# Binding the strands and loops of a 2OG-Fe(II) oxygenase

How can a small helical protein cover a surface that is both oily and charged? The target, a 2OG-Fe(II) oxygenase from Pseudomonadota, presents leucines and a tryptophan on its strands, beside loops that mix prolines and leucines with acidic and basic residues. Nonpolar groups gain from being shielded from water, while charged groups need either water or a partner.

The target sequence is: MTNLGPLGWVSDKGRGYRYQPTHPVTGAPWPAIPAMLLDAWRDIGGYDLPPEACLLNWYEPGAKMGLHQDRDEQDLAAPVVSVSLGDSATFRIGGTARSDPTRSFRLASGDAMALTRDSRLAFHGVDRILAGTSDLLPRGGRINLTLRRVSAR

The starting design is a 94-residue minibinder: DDEEDDVNAALAKDAGNPHVQRFRAIHRRFRRAFRRGDQDAMRRALREAFQVLREVRGNEALFDRVYEAMKKLMIAAIESGLEFFVLALLAEFR

Predicted structure:
Amino acid sequence: MTNLGPLGWVSDKGRGYRYQPTHPVTGAPWPAIPAMLLDAWRDIGGYDLPPEACLLNWYEPGAKMGLHQDRDEQDLAAPVVSVSLGDSATFRIGGTARSDPTRSFRLASGDAMALTRDSRLAFHGVDRILAGTSDLLPRGGRINLTLRRVSAR
Amino acid sequence: DDEEDDVNAALAKDAGNPHVQRFRAIHRRFRRAFRRGDQDAMRRALREAFQVLREVRGNEALFDRVYEAMKKLMIAAIESGLEFFVLALLAEFR
């Protein structure tokens, strides 16, 4: 996991998890969020302020993610925008209650999606990564770039 | 440097292999460049590391170990603003 943008999500033994503007090893600011990701945020995010963070996660071919909510941001009117690279994933989304019915769809390399408005607090996850659906990564897997706004409005 | 230690541990079984010795030397140069923000040196080291990865393709177990170490270099390069360079190298490697 690593970061792009004004704020990066970091942890260490002394201070736990937090957003901060600088890399804990180098002291340098995180690199700028690429314009293509800012365009995705603007095009599908439905929000008038820019993202403040972009988390990059590299998932191994066998990885999955159980149903969860993204509830920790200070302004829940702000979206969560996800961009996928590498192998396709079966994405699952439900409603705002854990027991709500779910549906699934495929996120392929280059796909973007957003949790906005009615879907912002939907339970969601990844059922599986579909091995062999991309040749971008030599040993398969998936890279996910998650754009967020951290601060209150 | 914790990442240098992690890569050395991951490649310990192969420490006598000339490709691994070359990869470890490249990784040390990469880490020095990373710490001082020298993007040109990082690009050169990363490209050289991909050459080592090509040379070990015929040895699946060694390839897998070098590739796991390579992922660390790619993540650090992305953290330094080289994300499109990393994608270009992955595309060339295919």
């Amino acid at each position: 996991m690593t970061n792009l943008g004004p704020l990066g999500w970091v942890s260490d033994k002394g201070r736990g998890y937090r957003y901060q503007p600088t890399h804990p090893v180098t002291g340098a600011p995180w690199p700028a969020i690429p314009a293509m990701l800012l365009d995705a945020w603007r095009d599908i995010g439905g929000y008038d302020l820019p993202p403040e963070a972009c988390l990059l996660n590299w998932y191994e071919p066998g990885a999955k993610m159980g149903l969860h909510q993204d509830r920790d941001e200070q302004d829940l009117a702000a979206p969560v925008v996800s961009v996928s690279l590498g192998d396709s994933a079966t994405f699952r989304i439900g409603g705002t209650a854990r027991s709500d019915p779910t549906r699934s769809f495929r996120l392929a390399s280059g796909d973007a999606m957003a949790l906005t408005r009615d879907s912002r607090l939907a339970f969601h996850g990844v059922d599986r990564i579909l091995a062999g659906t991309s040749d971008l990564l030599p040993r398969g897997g998936r890279i996910n770039l998650t754009l967020r706004r951290v601060s209150a409005r | 440097d914790d990442e240098e230690d992690d890569v050395n541990a991951a490649l310990a079984k192969d420490a006598g292999n000339p490709h691994v010795q070359r990869f470890r030397a490249i990784h040390r140069r990469f880490r020095r460049a990373f710490r001082r923000g020298d993007q040109d040196a990082m690009r050169r080291a990363l490209r050289e590391a991909f050459q080592v990865l090509r040379e070990v393709r015929g040895n699946e177990a060694l390839f897998d170990r070098v590739y796991e170490a390579m992922k660390k270099l790619m993540i650090a390069a992305i953290e330094s603003g080289l994300e499109f360079f990393v994608l270009a190298l992955l595309a060339e490697f295919r």

All structures and binding outcomes here are computed, by scoring predicted interfaces, and none is measured. Each variant is made from, and compared with, the best design up to that point, called the working design.

## Beside the target's Asp135–Arg139 loop

What does A91K do in binder helix 5, where Ala91 has no steady contact with the target? The variant is far superior by the score and becomes the working design. Lys91 only grazes target Leu136, but binder Leu87 now packs against that leucine too. The longer side chain may help the helix settle against the loop, though such modest changes do not fully explain so large a gain.

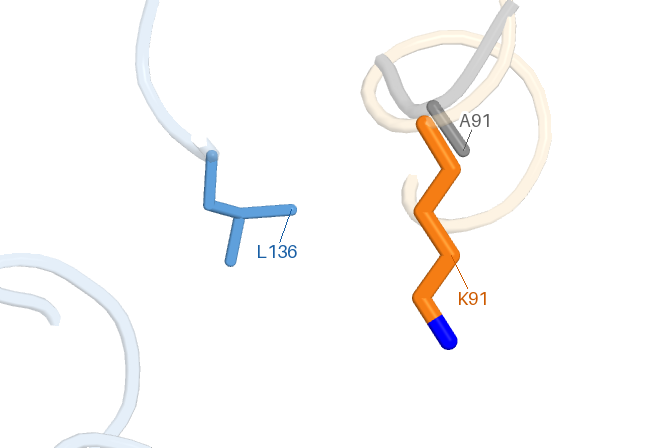
A91K is shown near target Leu136, with the old side chain in gray, the new one in orange and the target in blue. In every panel, a dashed line is a polar contact in that particular model; the description keeps to bonds found in a majority of the models.

Binder Glu60, in helix 4, forms a salt bridge with target Arg139, so what happens when E60D shortens it? The score is about level, and the working design keeps glutamate. Asp60 makes the same salt bridge, probably because the long, flexible arginine can meet an acid of either length.

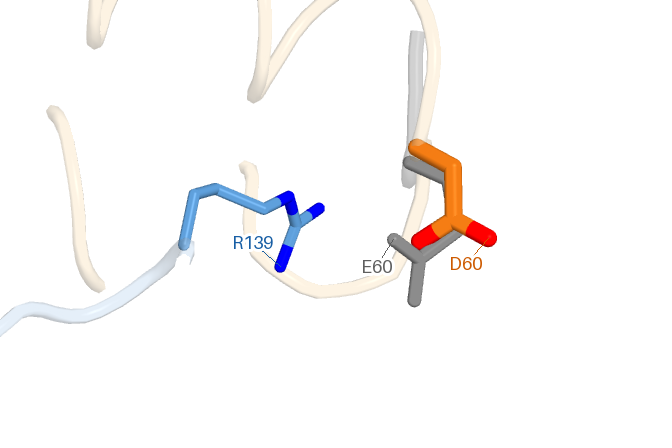
The binder edit E60D is shown with target Arg139.

## The target-facing sides of helices 4 and 5

How does E79M fare, given that Glu79 of binder helix 4 packs against and hydrogen-bonds to target Thr2 and His23? It is far inferior by the score and is dropped. Met79 lies against target Thr2, Leu4 and Pro31, without the hydrogen bonds. Binder Leu87 and Leu90 gain contacts with target Leu85 and Leu136, respectively, while binder Phe34 leaves target Thr26 and binder Phe84 leaves target Pro34. The new nonpolar packing apparently cannot make up for the lost polar bonds and other contacts.

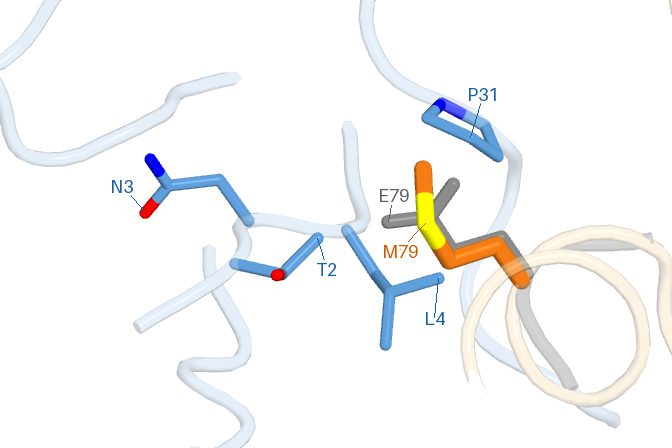
E79M is shown with target Thr2, Asn3, Leu4 and Pro31, the old binder overlaid on the new pose.

What follows from K71L, when Lys71 of binder helix 4 rests on target Trp58 and forms a salt bridge with target Glu60? By the score, the variant is far inferior, so lysine stays. No reliable arrangement of the complex is predicted, which leaves no new contacts to describe. Leucine could in principle lie against a tryptophan, but it lacks lysine's reach and charge, a likely reason for the loss.

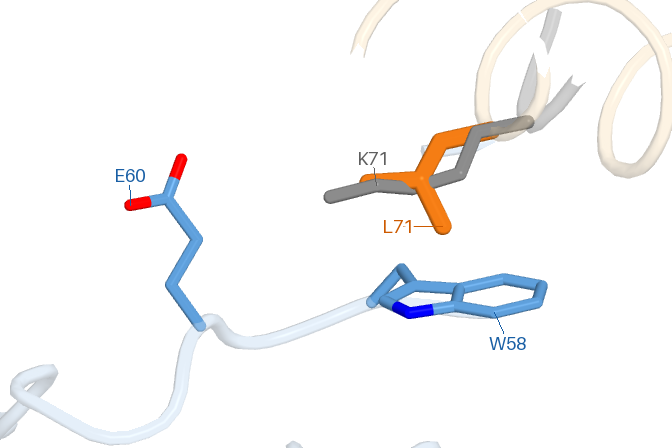
K71L appears beside target Trp58 and Glu60.

And Y67D, one turn back along helix 4, where binder Tyr67 lies against target Pro138 and Arg139? This variant ranks far inferior and is set aside. The prediction cannot place the binder with confidence. Although aspartate could pair with arginine, it probably cannot replace the broad ring that covers both the proline and the arginine.

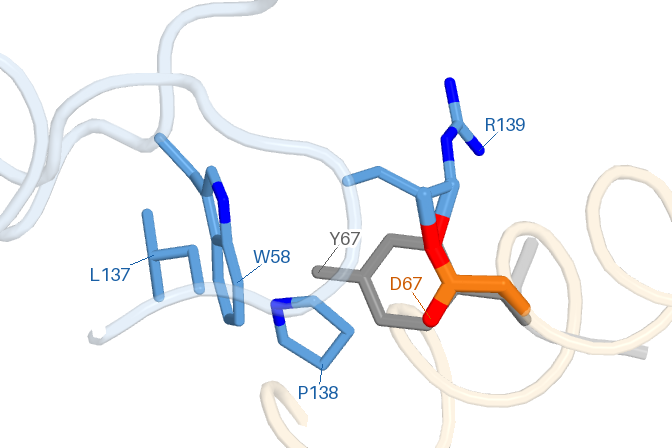
Y67D is drawn with target Trp58, Leu137, Pro138 and Arg139.

What is the effect of L90A in helix 5, where binder Leu90 sits against target Leu137 and Pro138? The result is far inferior by the score, and leucine is retained. The complex has no dependable predicted geometry. Trimming leucine to a methyl group plausibly removes nonpolar packing that this working design relies on to sit against the loop.

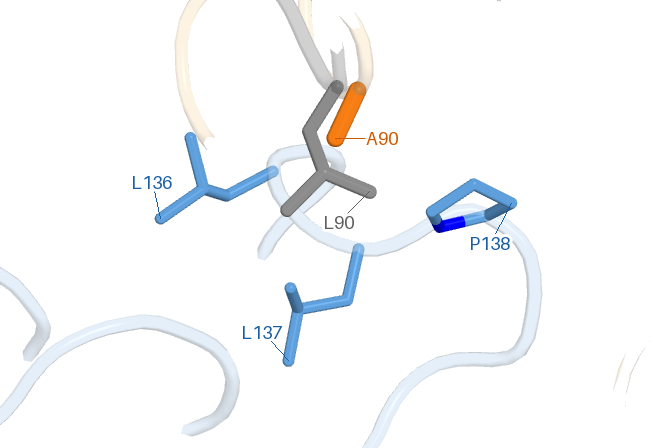
L90A is shown with target Leu136, Leu137 and Pro138.

How does Y67V compare, putting valine where the binder's tyrosine meets target Pro138 and Arg139? It is far inferior to the working design, which keeps Tyr67. Again the binder's placement is uncertain. Valine is nonpolar but short and branched, so its result and that of aspartate together suggest that the size and flat face of the ring matter.

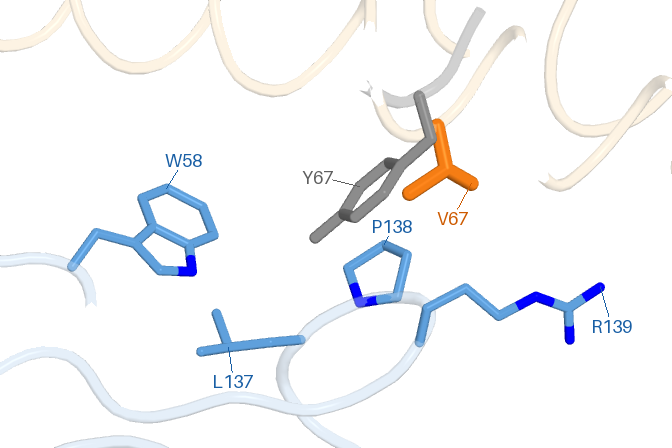
Y67V appears with target Trp58, Leu137, Pro138 and Arg139.

What if K71G removes the binder side chain that spans target Trp58 and Glu60? The score rates the variant far inferior, and it is discarded. No trustworthy pose emerges. Glycine offers neither packing nor charge, and it may also loosen helix 4, so these possible causes cannot be separated.

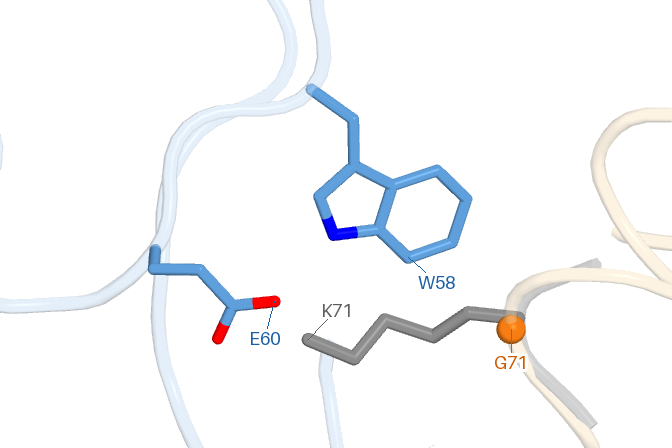
K71G is drawn with target Trp58 and Glu60.

What about K71N, which puts a polar amide in place of the same lysine at target Trp58 and Glu60? This too is far inferior by the score, and Lys71 remains. The model finds no convincing way to seat the binder. Leucine, glycine and asparagine all lack a long hydrocarbon stem ending in a positive charge, which seems to be what the neighboring ring and acid favor.

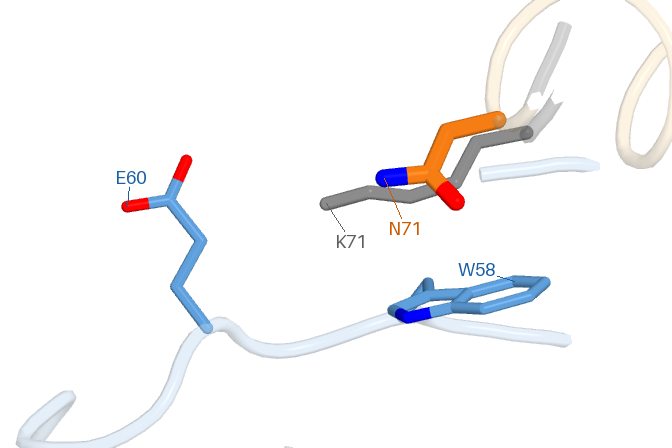
K71N is shown next to target Trp58 and Glu60.

Binder Glu68 in helix 4 lies close to the like charge of target Glu60, so what does E68G change? By the score the two designs are about equal, and the edit is not carried forward. Gly68 has no steady target contact. Either the repulsion is mild, or relieving it is offset by glycine's poor fit in a helix.

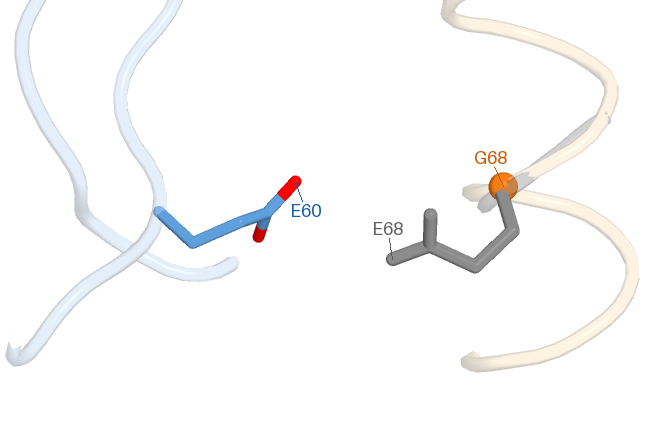
E68G is shown with target Glu60.

How does E79D do, keeping the charge but shortening the binder side chain that hydrogen-bonds to target Thr2 and His23? The variant proves far inferior and is left behind. Asp79 still touches and hydrogen-bonds to Thr2 but no longer reaches His23, and binder Ile75 loses its contact with Thr2. Taken with the methionine result, this suggests that the position needs both length and a polar tip.

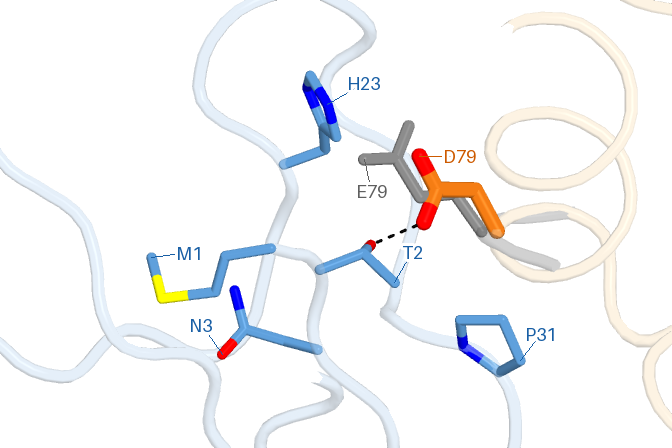
E79D is drawn with target Met1, Thr2, Asn3, His23 and Pro31.

## Helix 2 and the target's Thr26

What comes of F34Y, which adds a hydroxyl to the ring in binder helix 2 that leans on target Thr26? It is far inferior by the score and is not kept. Tyr34 has no steady target contact, and the interface shifts elsewhere. Binder Glu79 gains packing with target Leu4 and Pro31, and binder Glu83 with target Met36. Meanwhile target Thr2 loses its contact with binder Ile75 and its hydrogen bond to Glu79, and binder Ile78 leaves target Leu56. The cost may lie in this disturbance of helix 4, though the contacts do not show how a hydroxyl causes it.

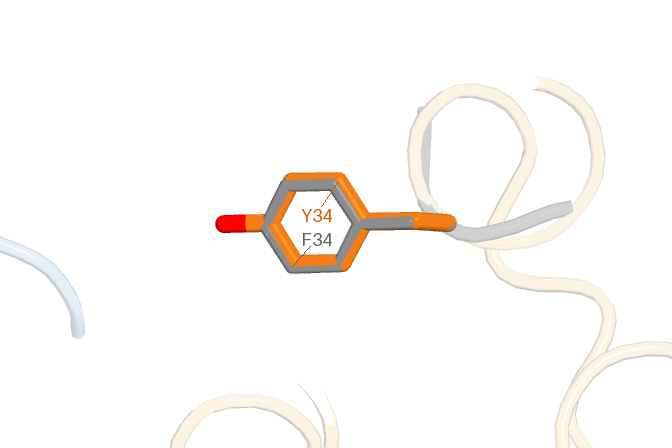
F34Y is shown with the old binder overlaid on the new pose and no target residue near enough to draw.

What comes of F34R, which trades that same ring at target Thr26 for a flexible, positive side chain? The variant is superior by the score, so Arg34 joins Lys91 in the working design. Arg34 makes no steady target contact, and the other contacts are unchanged. Touching Thr26 therefore appears dispensable, but the contacts leave the gain unexplained.

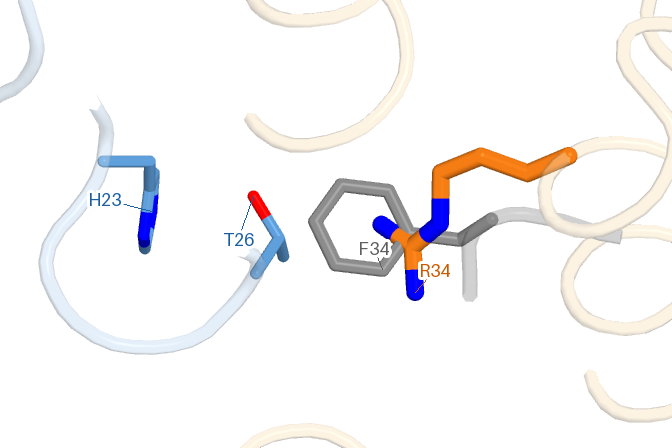
F34R appears with target His23 and Thr26.

## Helix 5 and the target's strands

What happens with E83L in helix 5, where binder Glu83 rests against target Pro34? By the score this variant is superior, and it becomes the working design. Leu83 packs against target Leu4 and Leu145, both on strands, while binder Leu87 moves from target Leu136 to target Leu85. A leucine probably suits this oily patch because it can be buried without the cost of stripping water from a charge.

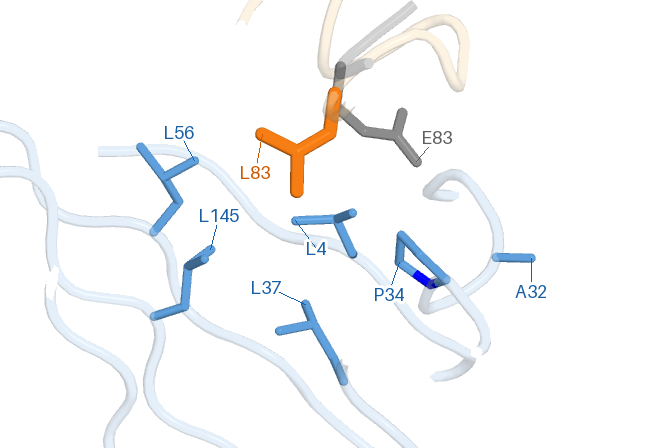
E83L is drawn with target Leu4, Ala32, Pro34, Leu37, Leu56 and Leu145.

## Along the target's loops

Binder Asp64 in helix 4 forms a salt bridge with target Arg139, so how does the neutral edit D64Q fare? It scores about the same, and aspartate stays. Gln64 packs against Arg139 without the salt bridge. That charge pair may contribute little, or the new packing may compensate for it.

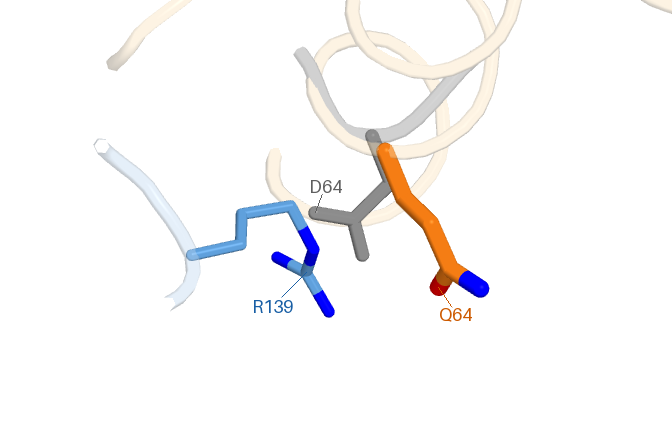
D64Q is shown beside target Arg139.

What does L90A do in the present working design, where binder Leu90 still touches target Leu137 and Pro138? This time the variant is on a par by the score, and Leu90 is kept. Ala90 only brushes target Leu136, Leu137 and Pro138. Binder Lys91, however, gains a salt bridge with target Asp135, along with packing and a backbone-to-backbone hydrogen bond with Leu136. Binder Phe63 and Leu87 part from target Pro138 and Leu85, respectively, and binder Glu68 is no longer close to target Glu60.

The new Lys91 contacts may make up for the missing leucine. The same edit is far inferior before F34R+E83L, so its cost depends on the rest of the binder, although no variant shows which of those two edits brings the tolerance.

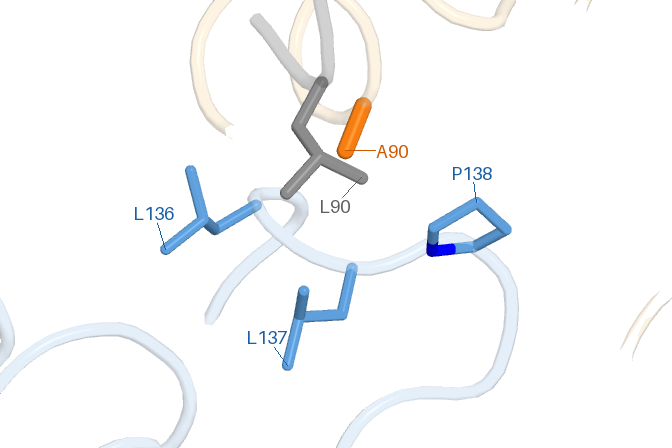
L90A appears with target Leu136, Leu137 and Pro138.

What does D2T do in binder helix 1, where Asp2 lightly touches target Val25? The score is essentially unchanged, and the working design stands. Binder Thr2 has no steady target contact, consistent with a peripheral position that contributes little.

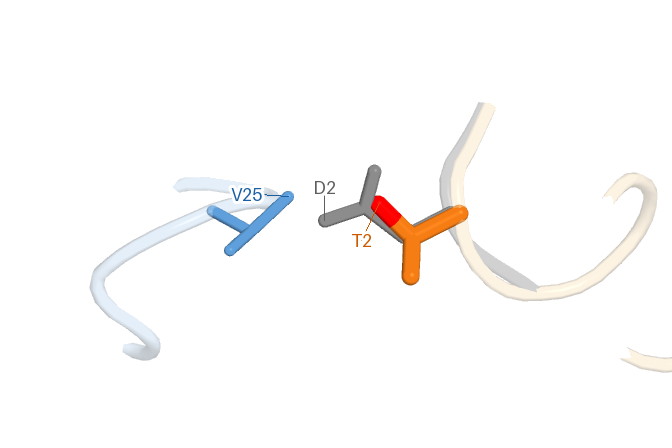
D2T is shown with target Val25.

## The interface as a whole

The best design overall carries F34R+E83L+A91K. It is far superior to the start by the score, and its interface is predicted with confidence.

Its sequence is: DDEEDDVNAALAKDAGNPHVQRFRAIHRRFRRARRRGDQDAMRRALREAFQVLREVRGNEALFDRVYEAMKKLMIAAIESGLLFFVLALLKEFR

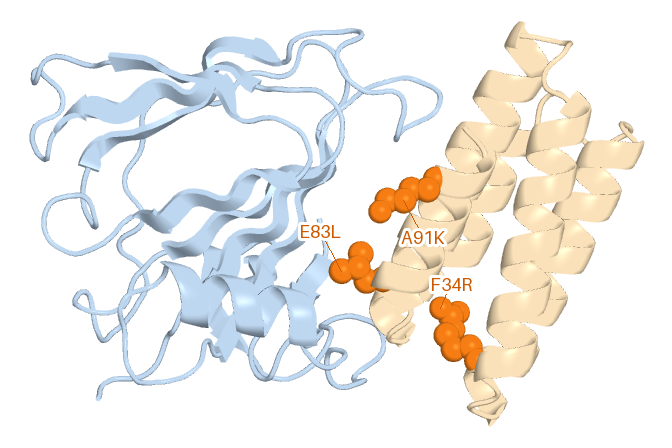
The whole final complex is shown with the target in pale blue, the binder in pale orange and the side chains that differ from the start as orange spheres.

What does this target want from a binder? The predictions favor an interface carried by helices 4 and 5. On helix 4, they favor a broad ring at position 67 against target Pro138 and Arg139, and a long positive side chain at 71 across target Trp58 and Glu60. At 79 they favor glutamate, which in the best design hydrogen-bonds to target Thr2 but no longer contacts His23. Between these positions, binder Met74, Ile75 and Ile78 cover target Trp58 and Leu56, though no variant tests them.

On helix 5, the predictions favor leucine at 83 against target Leu4 and Leu145, and lysine at 91, even though it has no steady contact in the best design. Binder Leu90, Phe93 and Arg94 line the target loop from Asp135 to Pro138, and the need for bulk at 90 depends on the surrounding design. On helix 2, arginine is preferred at 34 for reasons the contacts do not reveal.

Predicted binding suffers when binder Tyr67 is made small, when Lys71 becomes shorter and neutral, when Glu79 is shortened or made nonpolar, or when tyrosine occupies position 34. It changes little with the edits tried at binder positions 2, 60, 64 and 68.